Biochemist: The target is a sulfurtransferase from Bacillaceae: MASKVAPNEVKERRDQAETEIIDVRTQDEVEEGMIPNAHHIPLDQVEEKIDQLDKDTEYITVCGSGKRADKAADLLNDRGYQAKTMEGGMQAWDGKVTK

The starting binder is a nanobody, numbered sequentially along its chain: QVQLVESGGGLVQAGGSLRLSCAASGSISNIRYMGWYRQAPGKQRELVATINSGGSLEYADSVKGRFTISRDNAKNTVYLQMNSLKPEDTAVYYCRHEDLDLMPGASYWGQGTQVTVSS

Backbone model:
């Protein structure tokens, strides 16, 4: 099970150039809003695209409540990437979102 | 390939202002965002300000109210107006450009422009 990061810590880590957020929700879910500058890769596309990711970047996976994001982070970590999950998902996010 | 050229850095006294420019050229497609990051000695490169394709702005808390990012789409150029500069703003400022087609972690970066704020 991937390590967790609290939403307030995600706000701080997101400002680091070597940290990227991957939102693994469905297209319909992200149309309601995403964390600013996050990348959208639906969970079912993560394995297909995983070899294209940069190994020097820390990834924080996000979904609605955290379960899909945990699966995504496990996939990334199994392939040698550095991935963590935002605890509580977008349901716990109280920061800015963009559409 | 995208090339980024920063300009406008320099030495300024605390309380002063500078305006940075970043011109993007090359094979520019749909922009996810452009913006500015900075790196002070001994620190990691961190966010200053970004503007996305829809015009939404992000600022680091430390610069809100003092810095303003803007974009000229016709010139593929972003600007950073830096007012009320503090010694803590001393850093190399890097332009970042990311297209919608790039995977996470794959951004274009400029070579940086030094900003030094003296007390």
């Amino acid at each position: 099970m991937a390590s967790k990061v609290a939403p307030n810590e995600v706000k701080e880590r997101r400002d680091q150039a070597e940290t990227e957020i991957i939102d693994v929700r469905t297209q319909d879910e992200v149309e309601e809003g995403m964390i600013p500058n996050a990348h959208h890769i639906p969970l079912d596309q993560v394995e297909e695209k995983i070899d294209q990711l940069d190994k020097d970047t820390e990834y924080i996976t996000v979904c609605g409540s955290g379960k899909r994001a945990d699966k995504a982070a496990d996939l990334l970590n199994d392939r040698g990437y550095q991935a963590k999950t935002m605890e509580g998902g977008m349901q716990a996010w109280d920061g800015k979102v963009t559409k | 390939q995208v090339q980024l050229v920063e300009s406008g850095g320099g030495l300024v006294q605390a309380g002063g202002s500078l305006r940075l420019s970043c011109a993007a050229s090359g094979s520019i497609s749909n922009i996810r965002y452009m913006g500015w990051y900075r790196q002070a000695p001994g620190k990691q490169r961190e966010l200053v300000a970004t503007i996305n394709s829809g015009g939404s702005l992000e600022y680091a808390d430390s610069v809100k109210g003092r810095f303003t990012i803007s974009r000229d789409n016709a010139k593929n150029t972003v600007y950073l107006q830096m007012n009320s500069l503090k010694p803590e703003d001393t850093a190399v400022y890097y332009c970042r450009h990311e297209d919608l087609d790039l995977m996470p972690g794959a951004s274009y970066w400029g070579q940086g422009t030094q900003v030094t704020v003296s007390s």

Where does it sit?

Structural biologist: The structures and binding outcomes here are all computed, not measured. The nanobody's CDR3 lays M103 against the target's K49, Q52 and L53, and P104 against a patch including I22, H39, I41 and Y59. Its R96 forms a salt bridge with the target's E20. CDR1 meets the target's N37 and H39, CDR2 reaches P36 and K96, and the framework rests on the target's D15, A17 and E18.

Biochemist: Take M103H with P104V. Is that variant better, worse or a tie?

Structural biologist: Far worse, by prediction, with no reliable binding pose. Histidine replaces a flexible, greasy methionine with a polar ring. Valine is still nonpolar, but lacks the proline ring that restricts the backbone, which here hydrogen-bonds to the target's Y59. Either mutation could spoil the fit of CDR3.

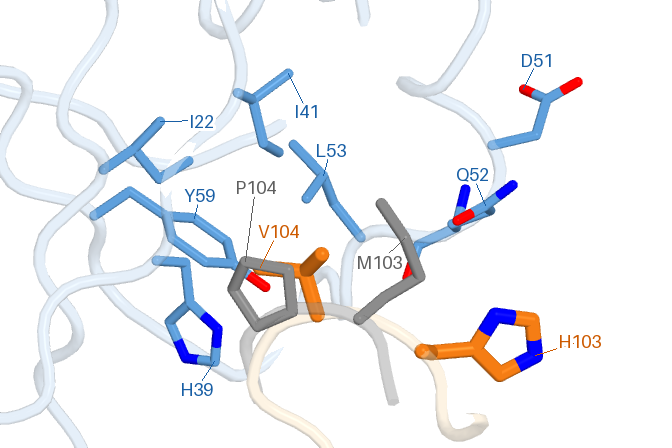
M103H and P104V near the target's I22, H39, I41, L53 and Y59, with old side chains gray, new ones orange and target residues blue. Only one of the repeated predictions is pictured each time, with dashes for its possible hydrogen bonds; the text counts only contacts that most of the models share.

Biochemist: Does S56T, in CDR2, help or hurt?

Structural biologist: It helps predicted binding and becomes the running best. The serine only grazes the target's T98, whereas threonine packs against it and forms a hydrogen bond. The binder's N52 gains a hydrogen bond to T98 too. Threonine keeps the hydroxyl and adds a methyl group, which plausibly fills space and steadies the hydroxyl's orientation.

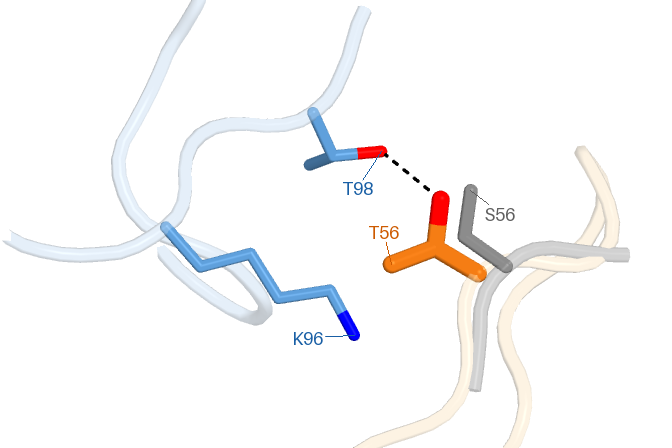
S56T beside the target's K96 and T98.

Biochemist: Is E98N, in the binder's CDR3, tolerated without loss of affinity?

Structural biologist: No, predicted affinity falls sharply, and the complex becomes uncertain. The glutamate hydrogen-bonds to the target's H39 but lies near the target's E20, a like charge. A shorter, neutral amide might be expected to relieve that repulsion, but any such relief brings no net benefit in this variant.

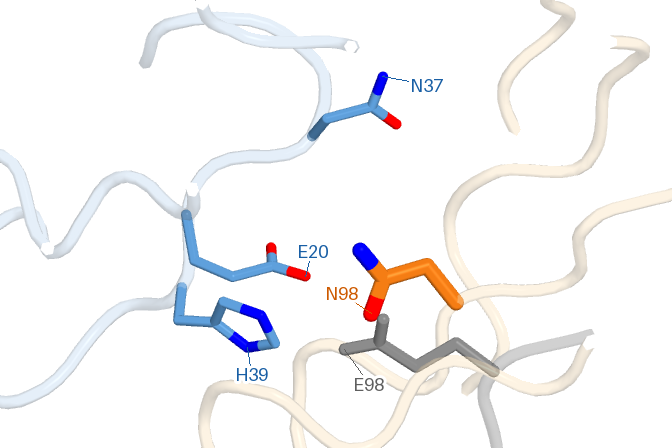
E98N with the target's E20, N37 and H39.

Biochemist: Which way does affinity move with M103W and P104Y?

Structural biologist: Steeply downward in the prediction, which finds no convincing placement. In the running best, methionine lies along the target's K49 and Q52, and proline nestles against I22, I41 and their neighbors. Large aromatic rings may be too bulky for these places, though I cannot separate the two mutations.

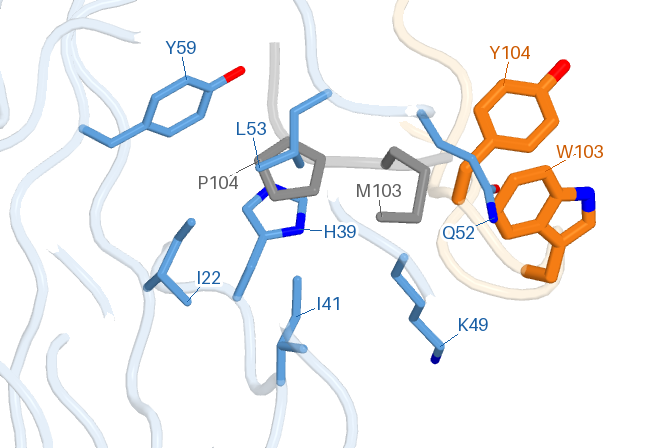
M103W and P104Y laid onto the earlier design's pose, near the target's I22, I41, K49, Q52 and Y59.

Biochemist: What happens when the binder carries S107N?

Structural biologist: Modelled binding deteriorates badly, and no dependable pose emerges. This CDR3 serine has no consistent contact with the target, so the contacts don't explain the loss. An effect on the loop's shape is possible.

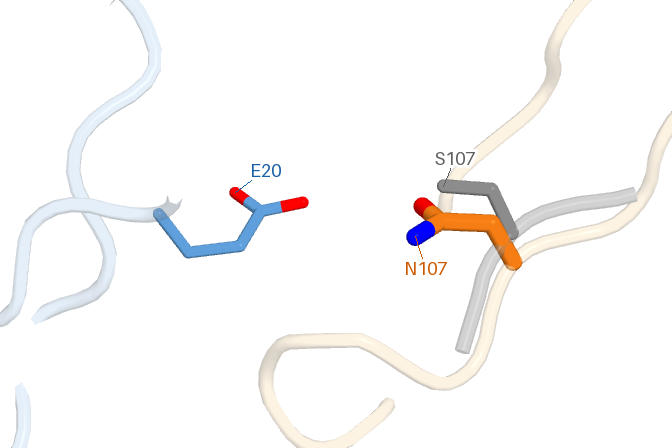
S107N with the target's E20.

Biochemist: For P104A alone, what is the direction of any change?

Structural biologist: Downward: predicted binding is much poorer, with no well-defined complex. The proline touches the target's E20, I22, H39, I41, L53 and Y59. Alanine offers less nonpolar surface and a freer backbone. This single mutation suggests that the ring matters, for packing, for shaping the loop, or both.

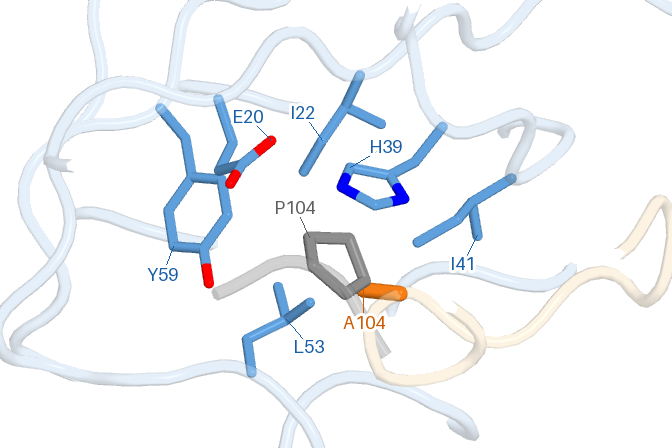
P104A facing the target's E20, I22, H39, I41, L53 and Y59.

Biochemist: How would you tag E98K with M103F?

Structural biologist: As predicted to be far worse, without a trustworthy pose. Lysine could in principle attract the target's E20, but it gives up the glutamate's interaction with H39 and adds positive charge near the binder's own R96. Phenylalanine is stiffer than the methionine lying against the target's K49 and Q52. Either could be responsible.

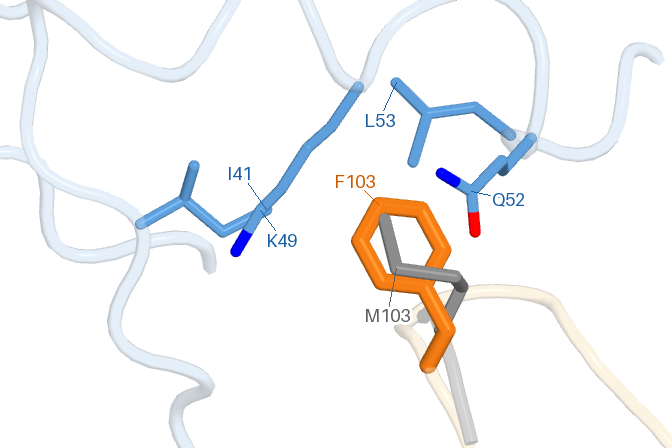
M103F near the target's I41, K49, Q52 and L53.

Biochemist: And A106D, in CDR3: help or harm?

Structural biologist: It helps in the prediction, and joins S56T in the running best. Neither alanine nor aspartate holds a lasting contact with the target, so the contacts offer no explanation. Aspartate might influence the loop's conformation or the binder's overall charge.

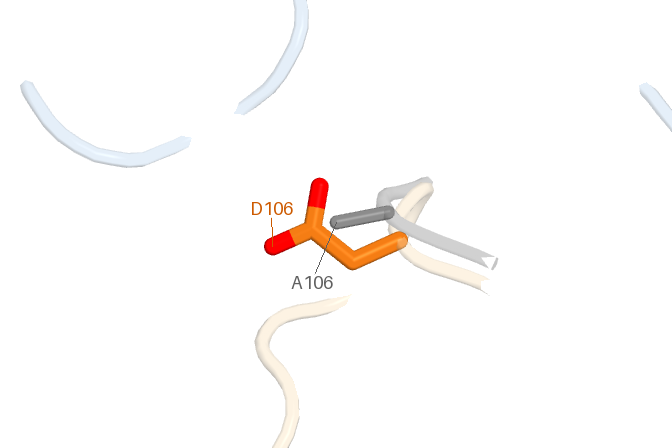
A106D, with no target residue close enough to be drawn.

Biochemist: Does the binder tolerate Y33N together with E98T?

Structural biologist: No, expected affinity drops heavily, and the pose is unresolved. Y33, in CDR1, packs against the target's N37, and asparagine lacks its broad ring. Threonine is shorter than the glutamate that reaches the target's H39. Neighboring parts of the interface change together, so the blame cannot be assigned.

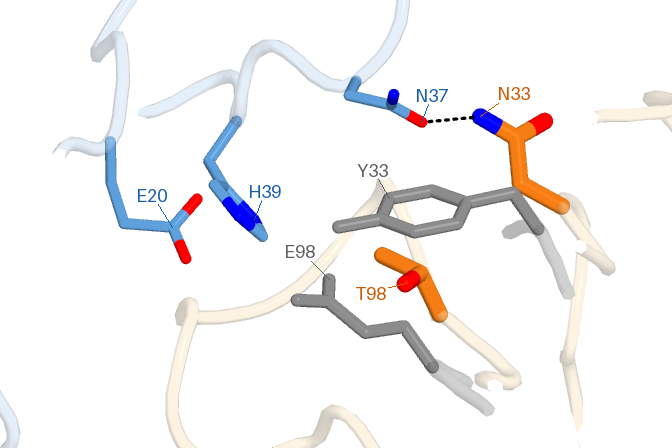
Y33N and E98T with the target's E20, N37 and H39.

Biochemist: Where does affinity go with R32N and E98P?

Structural biologist: Far down, as computed, with no credible docking. The binder's R32 packs on the target's H39 and hydrogen-bonds to it, and E98 bonds to that same histidine. Asparagine has much less reach than arginine, while proline has no polar side chain and constrains the backbone. The pair may leave H39 poorly supported.

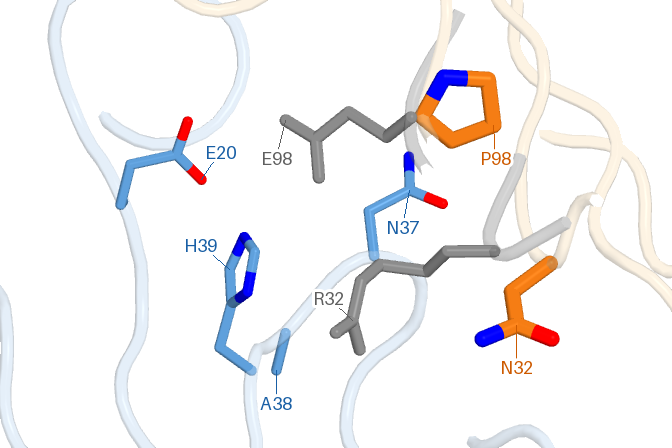
R32N and E98P laid onto the earlier design's pose, near the target's E20, N37, A38 and H39.

Biochemist: What becomes of binding with E98Q and G105E?

Structural biologist: It is predicted to weaken greatly, and the binder has no settled position. Glutamine keeps the length of the glutamate facing the target's H39 but drops its charge. The binder's G105 just brushes the target's E20 and T57, so a glutamate there could crowd the loop and repel E20. Neither mutation is tested alone.

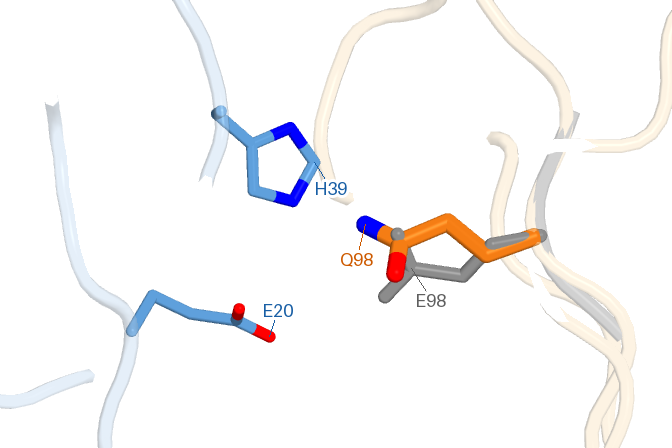
E98Q laid onto the earlier design's pose, beside the target's E20 and H39.

Biochemist: Now E98N again, this time with D106 present. Any change, up or down?

Structural biologist: Down, and by a wide margin in predicted binding. As before, replacing the glutamate that bonds to the target's H39 leaves no reliable complex. Aspartate at 106 does not make this mutation acceptable.

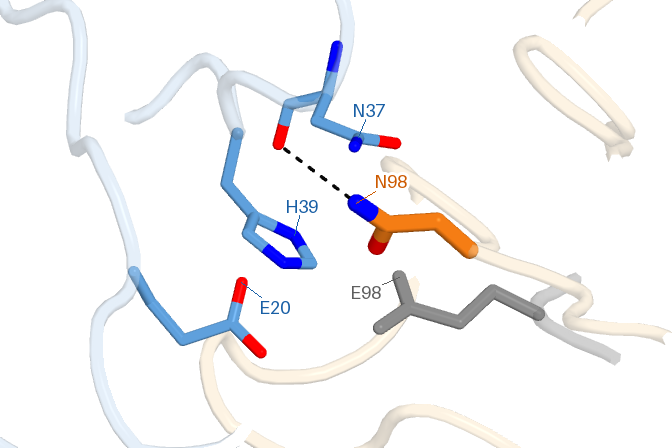
E98N near the target's E20, N37 and H39.

Biochemist: Pair M34E with E98N. Better, worse or a tie?

Structural biologist: Far better in predicted binding, and this becomes the running best. N98 only skims the target's H39, and the like-charge pairing with E20 is gone. The backbone of the binder's G105 gains a hydrogen bond to E20, while P104 stops packing on that residue. Position 34, in CDR1, makes no regular target contact as methionine or glutamate.

Biochemist: Then which mutation deserves the credit?

Structural biologist: E98N alone fares badly on this same background, so M34E makes the difference when N98 is present. M34E is never tested alone, and the contacts don't reveal how it acts. Position 34 usually points into a nanobody's core, so it may shift the loops, though a buried charge could also cost stability. The result does suggest that the hydrogen bond from position 98 to the target's H39 is dispensable in the right setting.

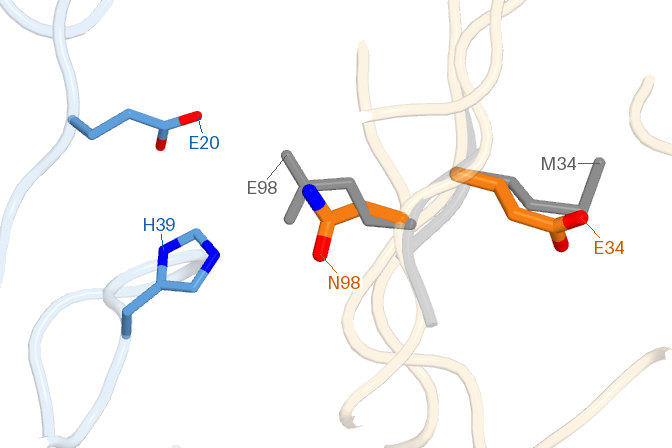
M34E and E98N, shown with the target's E20 and H39.

Biochemist: Does Y33Q help that design or hurt it?

Structural biologist: It hurts predicted binding severely, leaving the pose in doubt. Glutamine could hydrogen-bond with the target's N37, but tyrosine's role there is packing. A flexible amide probably cannot stand in for that flat surface.

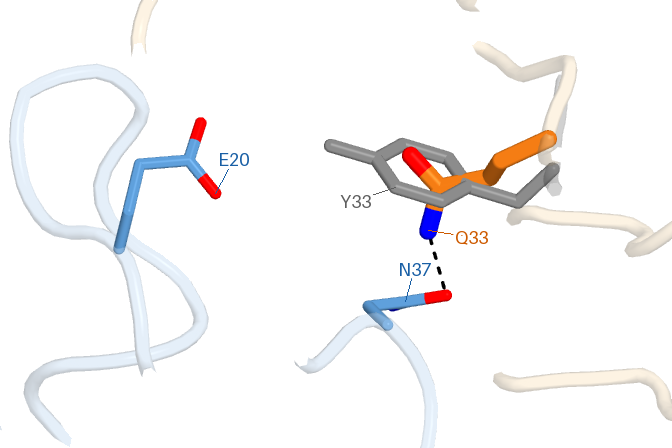
Y33Q with the target's E20 and N37.

Biochemist: Can affinity be kept with T56R and D106A?

Structural biologist: No, the predicted loss is large, and no firm pose is found. T56 now packs against the target's P36, K96 and T98, and hydrogen-bonds to T98. Arginine would put a long, positive side chain beside that lysine. D106A removes an aspartate that only grazes the target's E20, but it undoes an earlier gain, so both may contribute.

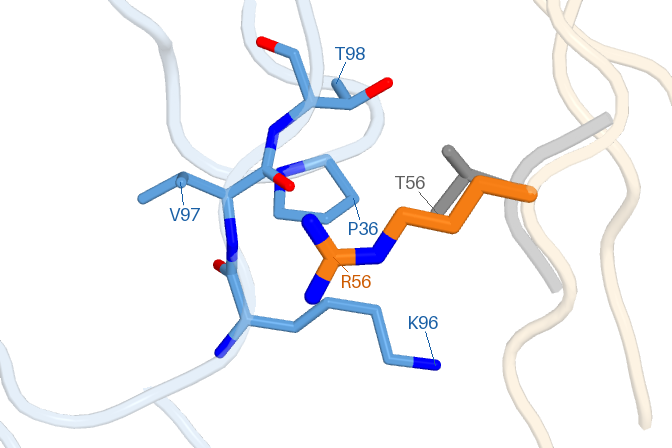
T56R laid onto the earlier design's pose, by the target's P36, K96, V97 and T98.

Biochemist: Which way does affinity shift with N52S and D106S?

Structural biologist: Downward in the prediction, though the binder keeps a defined pose. N52, in CDR2, hydrogen-bonds to the target's T98, whereas the shorter serine hardly reaches it. The binder's E58 also loses its salt bridge with the target's K96 and gains packing on R14. Position 106 stays in marginal contact with the target's E20. A loosened CDR2 is a reasonable inference, but D106S may share the cost.

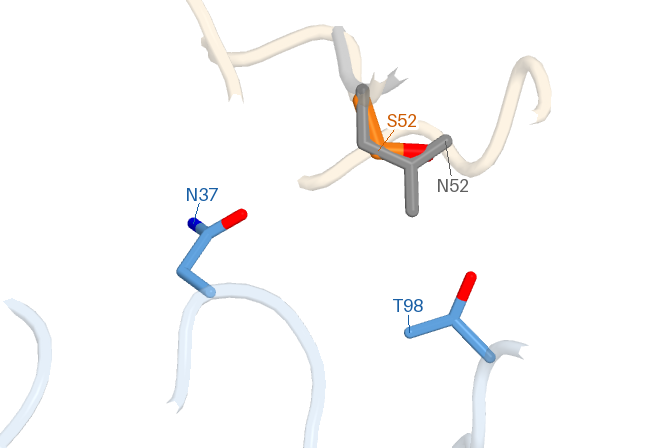
N52S near the target's N37 and T98.

Biochemist: What happens to binding with Y33G?

Structural biologist: It deteriorates drastically in the model, with no convincing complex. Glycine removes the whole side chain that rests on the target's N37 and makes the backbone more flexible. As with glutamine, the likely cost is the missing ring.

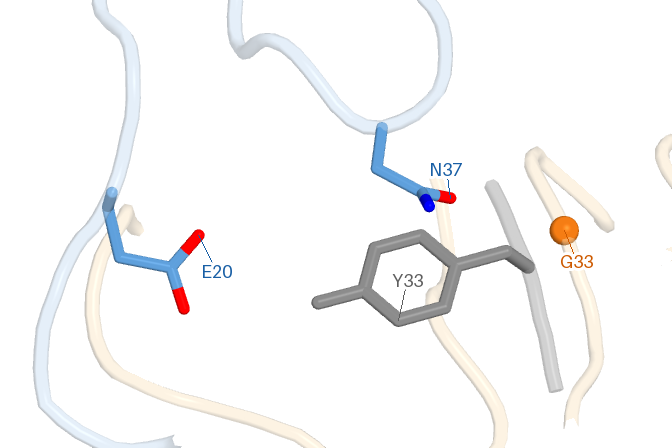
Y33G with the target's E20 and N37.

Biochemist: For E58L with L102R, in which direction does binding change, if at all?

Structural biologist: Strongly downward, by prediction, and the placement becomes unreliable. The binder's E58 forms salt bridges with the target's R14 and K96 and packs on P36. Leucine might keep the packing but cannot pair with those charges. L102, in CDR3, scarcely meets the target's H39, and arginine adds length and charge there. The lost salt bridges are an obvious suspect, although the variant does not isolate them.

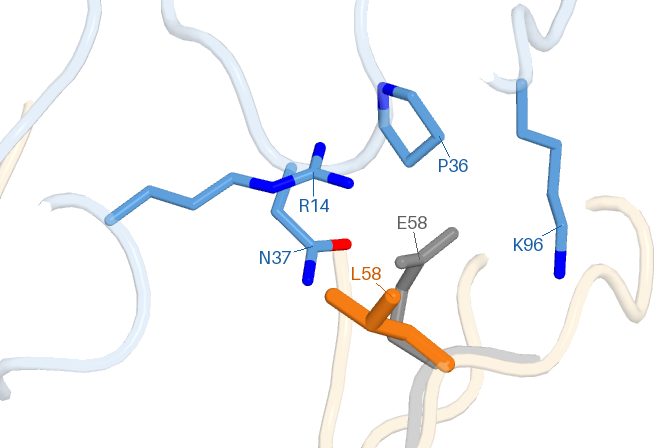
E58L laid onto the earlier design's pose, among the target's R14, P36, N37 and K96.

Biochemist: How do you rate Y33W: better, worse or level?

Structural biologist: Far worse in predicted binding, even though tryptophan still packs on the target's N37. Elsewhere, the binder's E58 loses its salt bridge to the target's K96, and M103 loses contact with the target's L53. The larger ring may nudge the whole binder out of register. Taken with glutamine and glycine, this suggests that the position needs a ring of about tyrosine's size.

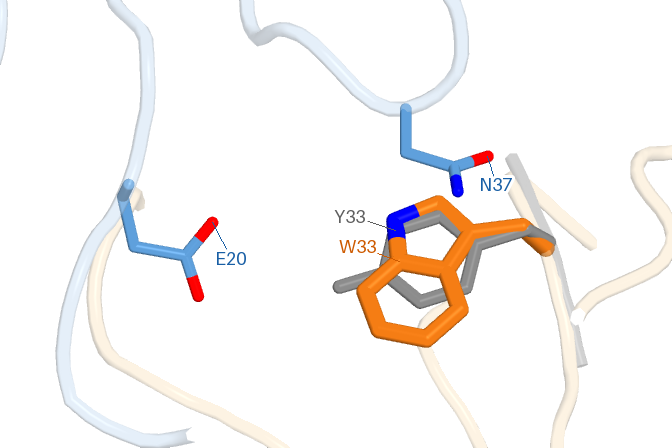
Y33W beside the target's E20 and N37.

Biochemist: So which design comes out best overall?

Structural biologist: The one carrying M34E, S56T, E98N and A106D. It is predicted to bind far better than the start, with a confidently modelled interface. Its sequence is: QVQLVESGGGLVQAGGSLRLSCAASGSISNIRYEGWYRQAPGKQRELVATINSGGTLEYADSVKGRFTISRDNAKNTVYLQMNSLKPEDTAVYYCRHNDLDLMPGDSYWGQGTQVTVSS

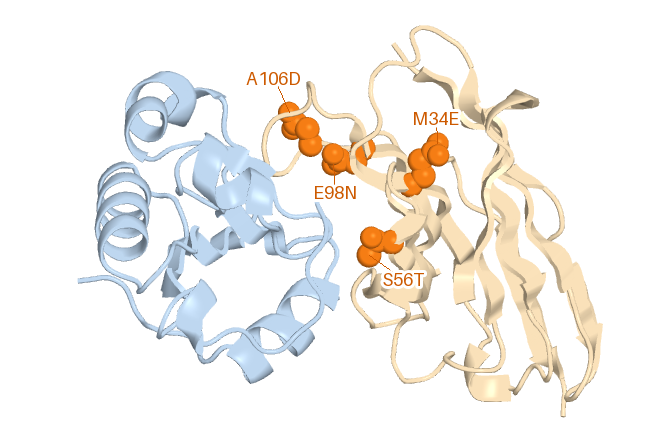
The whole final complex, with the target pale blue, the binder pale orange and the side chains that differ from the start as orange spheres.

Biochemist: What does this target want from a binder?

Structural biologist: In CDR3, the predictions favor a compact, rigid proline at 104 against the target's I22, H39, I41, L53 and Y59, with a flexible methionine at 103 along K49, Q52 and L53. The latter is less certain, since M103 never changes alone. The target's E20 is met by the binder's R96 and the backbone of G105.

In CDR1, they favor tyrosine at 33 on the target's N37, and the best design keeps R32 against H39. In CDR2, they favor threonine at 56 and asparagine at 52 bonding to the target's T98, with glutamate at 58 between R14 and K96. The framework's R45 and L47 make backbone hydrogen bonds to the target's A17 and D15, though no variant tests them.

Biochemist: And what should a designer avoid?

Structural biologist: The predictions argue against replacing P104 or Y33, and, more tentatively, against rings at 103, a long positive side chain at 56, or losing the charge at 58. They favor asparagine at the binder's position 98 only alongside E34. They also favor D106 and S107, which hardly meet the target, so a residue with few contacts should not be assumed free to change.